Biochemist: What is the target, and where does the binder sit on it?

Structural biologist: It is a DUF4062 domain-containing protein from Chloroflexota, possibly just one domain of it. The modelled site spans a helix, a neighboring strand and the loop between them. All structures and binding changes here are computed by a model, and none is measured.

Biochemist: The target sequence is: MPPIRLYVSSSPELAPEREALGRAVASLPVSIGWEIHHTPAPGEPVGEVLPFVASCDLYVAILGADFAAPMGSEWQRAMEGERYVLAFYREGLHSPSAQWVLQQRQVEWEPFTSVGDLEGLLVRRLARVLLDRGERLGLHLEDVEGLLALLAEEGERPDEPDRRRGAGRSGVILGREGPAR

The starting binder, a nanobody, is: QVQLVESGGGSVQAGGSLRLSCAASGSISSLQNMAWFRQAPGKGREGVAVIFSGTGRADAVKGRFTISQDNAKNTLYLQMNSLKPEDTAMYYCAAIRKGDNIIISLRPEYYDYWGQGTQVTVSS

In silico complex, binder last:
Amino acid sequence: MPPIRLYVSSSPELAPEREALGRAVASLPVSIGWEIHHTPAPGEPVGEVLPFVASCDLYVAILGADFAAPMGSEWQRAMEGERYVLAFYREGLHSPSAQWVLQQRQVEWEPFTSVGDLEGLLVRRLARVLLDRGERLGLHLEDVEGLLALLAEEGERPDEPDRRRGAGRSGVILGREGPAR
Amino acid sequence: QVQLVESGGGSVQAGGSLRLSCAASGSISSLQNMAWFRQAPGKGREGVAVIFSGTGRADAVKGRFTISQDNAKNTLYLQMNSLKPEDTAMYYCAAIRKGDNIIISLRPEYYDYWGQGTQVTVSS
């Protein structure tokens, strides 16, 4: 069985958030493996990651203060490839480029305040994505049962409206056509 | 070079508990994550539990096994409770070397380093 291929787009100072994503993944009650690639360290070549971005199963954007290079190239490749996107932004001050990407509303951006807050959000959102896309990702029935149990413990229901929430936030414009929830 | 040495195996009656330990030595800062595998007679190696950055899952639907680690001692643990005869196997500690990517998997093909194993035998 091939692993689930996940790409994390984030700037270097967000290493704790990338580790939180790894912990969230490791906590999920699924038997399938994960291959997680991420934005290269400064000075490392970006060319090897763009083919992975173009074909990944999940694209996770984690935005801190800035939408720094090479995040724009990663983002463009994910949009062109119509990748499934989970997008999170840290509350606080944002650079003009970060404000611009949030205002485009190409995807729904979800706020977080701390690494622990993000870790909890990631568990719930990854579990939901796996349930919604399970056949494509090769999940077995017992994986689905474990994910449903996890979401029930977290108080999240399969038909609970997504809060999101991006629409109507300060400084944002209503989104364009996007992927189904 | 990384060396992994398991200990804590042995014979126990059904319903009993054991705690396996895996001591890591050498270039351990080069490790990304660790896991426990087991191999019963006539079967392939089966992933039991994986841990990343202090968080892991073992026997996810049954809750009998718990993976943990003590970074100060560079030691990985597998707490095994309510043992059953079908848990009889050689138990292996394994680790993935840090690379450009993060691999979180219970497939043995991803693991670079392996211990010699410790036998667990559960009698009825």

With each chain numbered sequentially, how does the nanobody engage?

Structural biologist: Its CDR2 lies against the target helix around Glu19 and Arg23, while CDR3 runs along the strand from Trp34 to His38. This design is the first template. Each mutant is compared with the current template and replaces it only if predicted to bind better.

Biochemist: What does T55V+I102L do?

Structural biologist: Predicted affinity is higher, so both mutations enter the template. In CDR2, Val55 rests on the target's Arg23 and Ser27, as threonine did. In CDR3, Leu102 keeps isoleucine's packing and backbone hydrogen bonding with target Ile36. A less polar side chain at 55 or a better fit at 102 could help, but the contacts don't distinguish them.

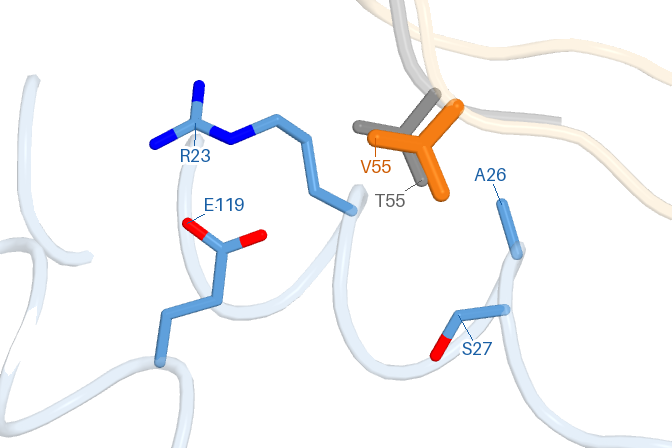
T55V beside target Arg23, Ala26 and Ser27, with the old side chain gray, the new one orange and target residues blue. Only one of the repeated predictions is pictured each time, with dashes for its possible hydrogen bonds; the text goes by what most predictions agree on, which may be fewer bonds.

Biochemist: And L102G?

Structural biologist: It is predicted to bind much worse, and the model cannot place it reliably. Glycine could still make the backbone bond to target Ile36, but it probably loses the hydrophobic packing and leaves CDR3 too flexible.

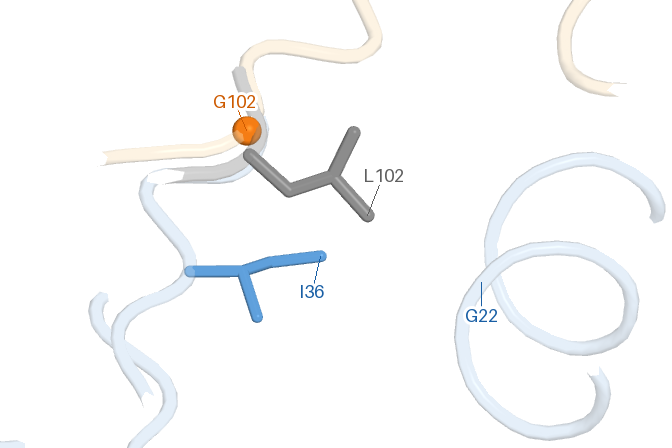
L102G near target Gly22 and Ile36.

Biochemist: What about D59G+S105L?

Structural biologist: The pair is predicted to destabilize the complex strongly. Binder Asp59 only grazed target Val30 and Ser31, and glycine makes no lasting contact. Leu105 packs against target Pro3 and Gly33, where serine just brushed Gly33. Meanwhile binder Arg57 loses its hydrogen bond to the target's Leu28 backbone, and binder Asp100 nears the like-charged target Glu44. Those shifts may outweigh the added packing.

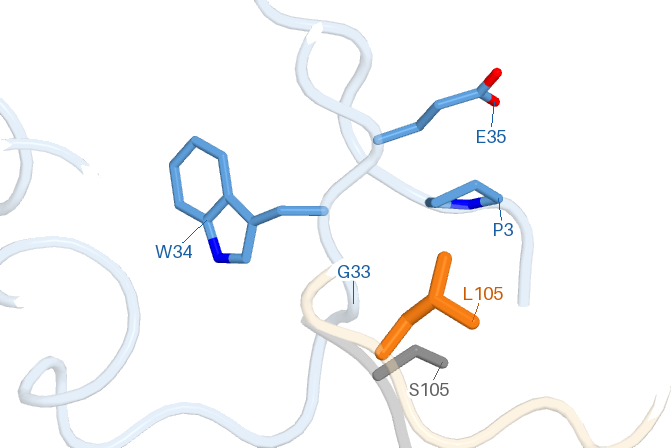
S105L with target Pro3, Gly33, Trp34 and Glu35.

Biochemist: How does F52H+I104V fare?

Structural biologist: Predicted affinity is far lower. His52 hydrogen-bonds to target Glu19, which phenylalanine packed against, and stays on Gly22 and Arg23. The shorter Val104 retains target Val25, Ala26 and the backbone bond to Trp34, but no longer reaches Gly22. Binder Ser53 also loses its bond to Arg23. A glycine leaves a hollow on a helix, and both mutations may weaken the nonpolar cover around it.

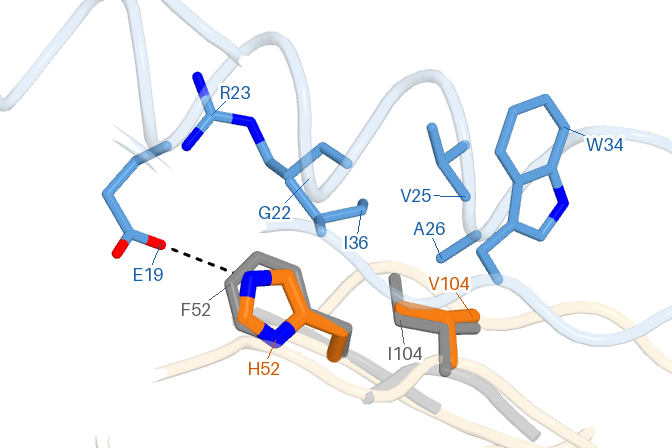
F52H+I104V with target Glu19, Gly22, Arg23, Val25 and Ala26.

Biochemist: What happens with G56S?

Structural biologist: It is predicted to be very harmful. Binder Gly56 skims target Ala26, and serine skims Ser27 as well, which hardly explains the drop. Perhaps CDR2 needs a backbone conformation here that glycine adopts most easily.

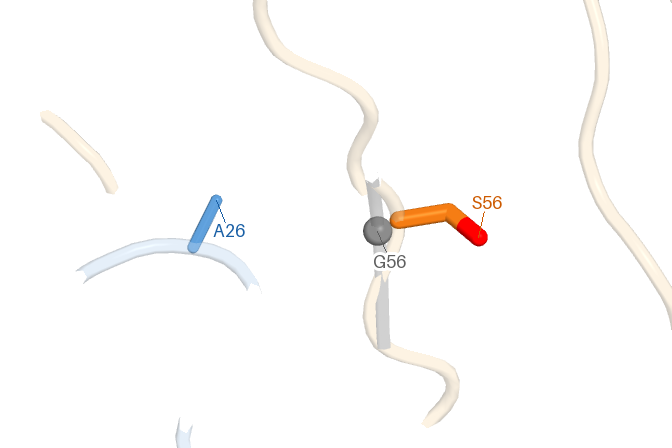
G56S next to target Ala26.

Biochemist: And F52L+N101S?

Structural biologist: This mutant is predicted to bind far worse, with no dependable placement. Phe52 laid a flat ring over target Glu19, Gly22 and Arg23, while Asn101 packed against and hydrogen-bonded to target His37. The smaller replacements may reproduce neither arrangement, though the blame can't be divided.

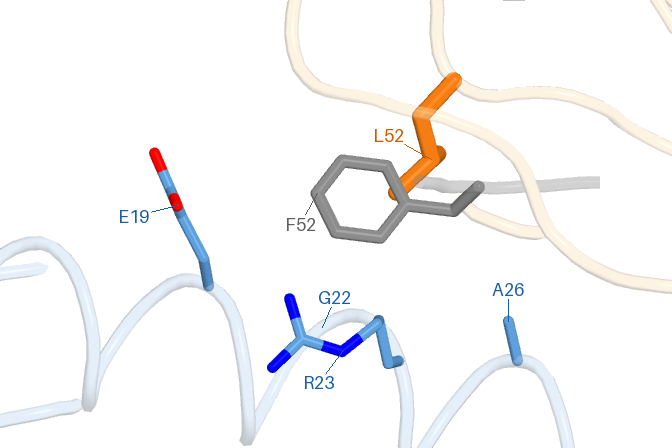
F52L facing target Glu19, Gly22, Arg23 and Ala26.

Biochemist: What does R57I do?

Structural biologist: Predicted affinity falls sharply, and the binding mode becomes uncertain. In the template, Arg57 lies along target Leu28 and Pro29 and hydrogen-bonds to the Leu28 backbone. Isoleucine has neither that reach nor a side-chain donor, suggesting that this loop needs more than a hydrophobic neighbor.

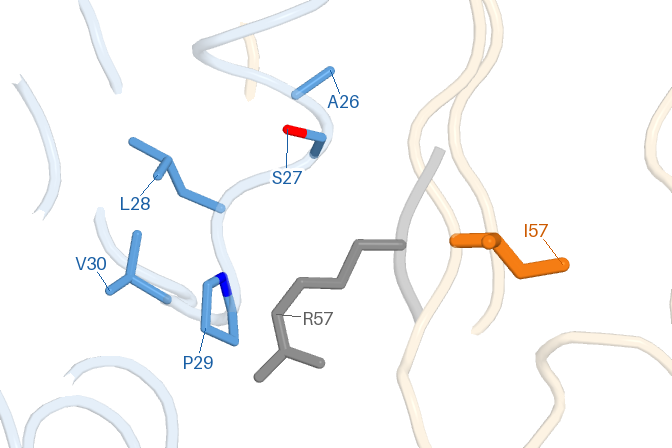
R57I beside target Leu28, Pro29 and Val30.

Biochemist: How about D59Y+I104D?

Structural biologist: Predicted affinity is about unchanged, but the nanobody docks differently. Tyr59 leaves the edge of target Val30 and Ser31 for Leu151. Asp104 abandons isoleucine's contacts with the helix and Trp34, forming a salt bridge with target Arg128. That is no evidence that the original nonpolar patch tolerates a charge, and the template stays.

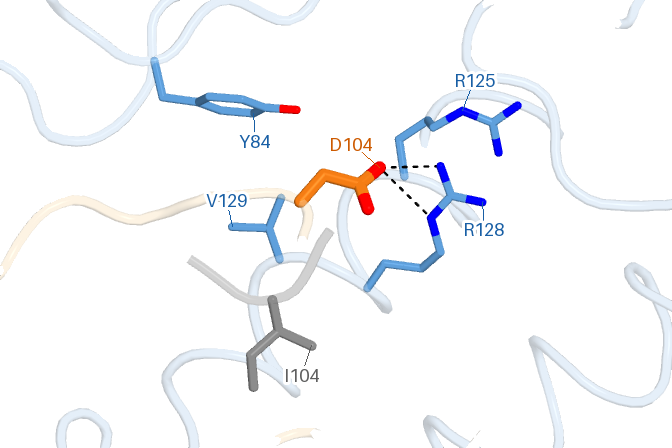
I104D near target Tyr84, Arg125, Arg128 and Val129, with the old binder laid onto the new pose.

Biochemist: And N101P?

Structural biologist: It is predicted to stabilize the complex and is carried forward. Proline gives up asparagine's hydrogen bond to target His37, but packs against both His37 and Glu35. Neighboring binder Asp100 gains a hydrogen bond to target His38. The ring may hold CDR3 in a shape that suits the strand.

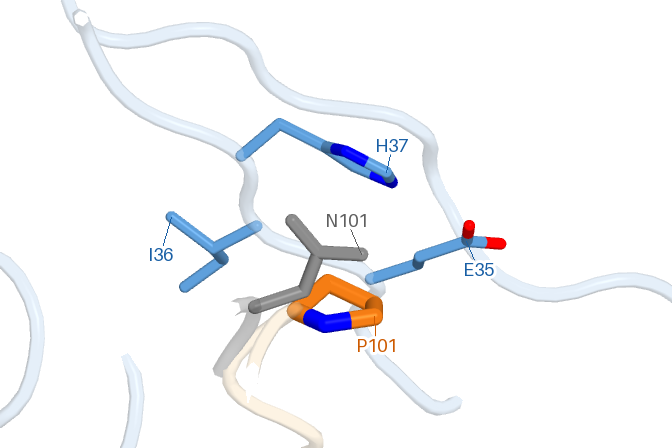
N101P alongside target Glu35, Ile36 and His37.

Biochemist: What comes of P101K+S105N?

Structural biologist: The combination is predicted to bind much worse. Lys101 keeps target His37 but loses Glu35, despite their opposite charges. Asn105 presses closer to target Gly33 and bonds to the Trp34 backbone, and binder Val55 gains Ala26. However, binder Asp100 loses its His38 bond and Arg57 its Leu28 packing. Losing proline's rigidity is plausible as a cause, but isn't isolated.

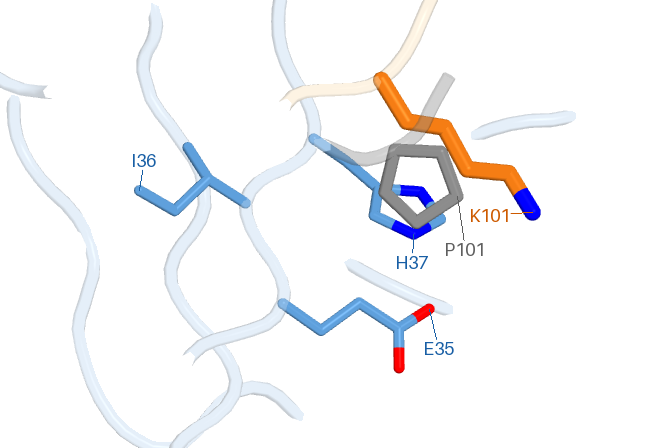
P101K with target Glu35, Ile36 and His37.

Biochemist: And S105I+Y110R?

Structural biologist: Predicted affinity is lower. Ile105 sits more firmly on target Gly33 than serine, while Arg110 loses tyrosine's faint contact with target Pro3. Binder Arg57 trades its Leu28 contacts for a bond to the target's Ile32 backbone, and Ser53 loses its bond to Glu19. These CDR3 mutations seem to unsettle CDR2.

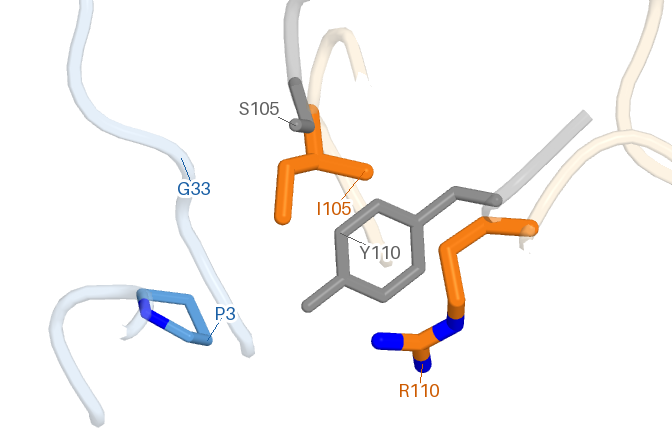
S105I+Y110R near target Pro3 and Gly33.

Biochemist: What about I103Y?

Structural biologist: It is predicted to be harmless but no improvement, so isoleucine stays. Either side chain lies against target Glu35, and the ring apparently finds nothing more to grip.

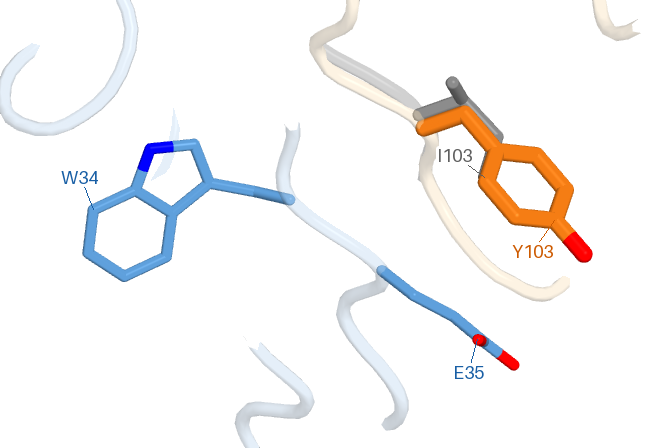
I103Y beside target Trp34 and Glu35.

Biochemist: How does L31F+N33T do?

Structural biologist: The pair is predicted to be helpful and joins the template. Neither CDR1 position makes sustained target contact, before or after. Binder Val55 gains packing on target Ala26, while Arg57 stops packing on Leu28 and Pro29. The effect may be indirect, through support of the binding loops, but the contacts don't settle it.

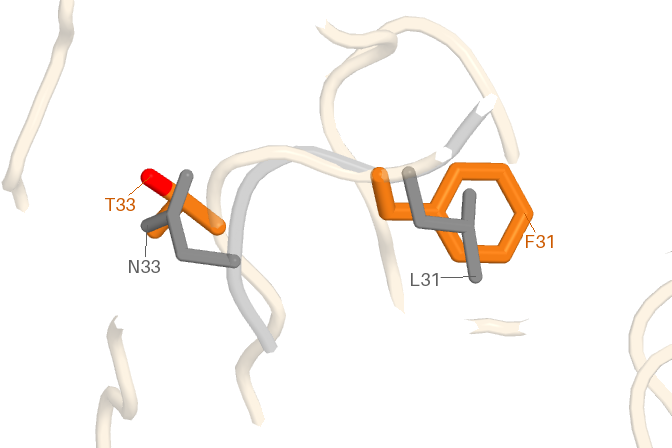
L31F+N33T, with no target residue close enough to be drawn.

Biochemist: And S53E+L102I?

Structural biologist: Predicted affinity is much lower. Ser53 hydrogen-bonded to target Glu19 and Arg23. Glutamate still touches Arg23 but loses those bonds and puts negative charge beside Glu19, which binder Phe52 no longer packs against. Ile102 keeps leucine's contacts with target Ile36, so repulsion at 53 is the likelier cause.

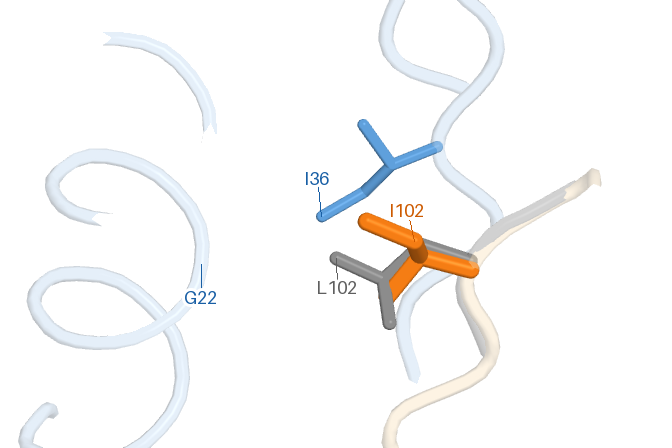
L102I near target Gly22 and Ile36.

Biochemist: What about S53E+R57Y?

Structural biologist: It is predicted to destabilize the complex greatly, leaving no trustworthy docking. The mutations replace Ser53, with its bonds to the helix, and Arg57, which now bonds to the target's Val30 backbone. Both losses could contribute.

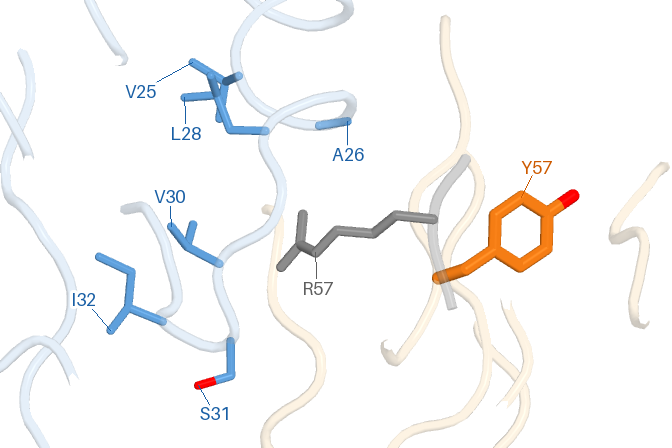
R57Y with target Leu28, Val30, Ser31 and Ile32.

Biochemist: Which design is best overall?

Structural biologist: The one carrying L31F+N33T+T55V+N101P+I102L. It is predicted to bind far better than the start, with a confidently modelled interface.

Its sequence is: QVQLVESGGGSVQAGGSLRLSCAASGSISSFQTMAWFRQAPGKGREGVAVIFSGVGRADAVKGRFTISQDNAKNTLYLQMNSLKPEDTAMYYCAAIRKGDPLIISLRPEYYDYWGQGTQVTVSS

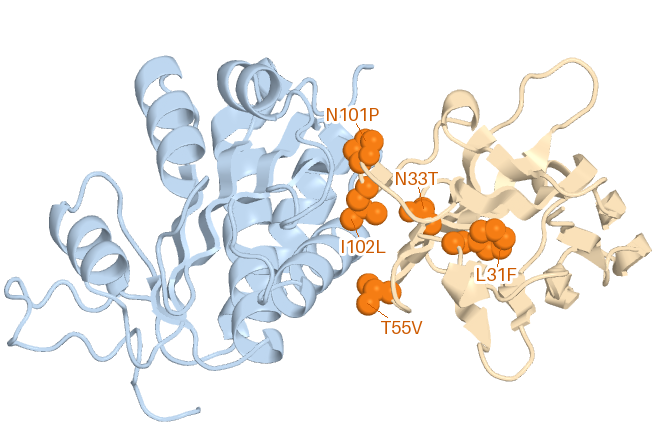
The whole final complex, with the target pale blue, the binder pale orange and side chains that differ from the start as orange spheres.

Biochemist: So what does this target want from a binder?

Structural biologist: Against the helix, the predictions favor an aromatic Phe52, a small hydrogen-bonding Ser53 and a nonpolar Val55. Gly56 should stay, as should Arg57, which reaches the target loop's backbone. Along the strand, they favor Asp100 bonding to target His38, a rigid Pro101, and hydrophobic Leu102 and Ile104, whose backbones pair with target Ile36 and Trp34. Position 103 accepts isoleucine or tyrosine, and Phe31 with Thr33 appears to help indirectly.

The predictions argue against glycine at 102, negative charge beside target Glu19 and smaller side chains over target Gly22. Enlarging Ser105 also looks risky. Apart from glycine at 102, those warnings rest on paired mutations.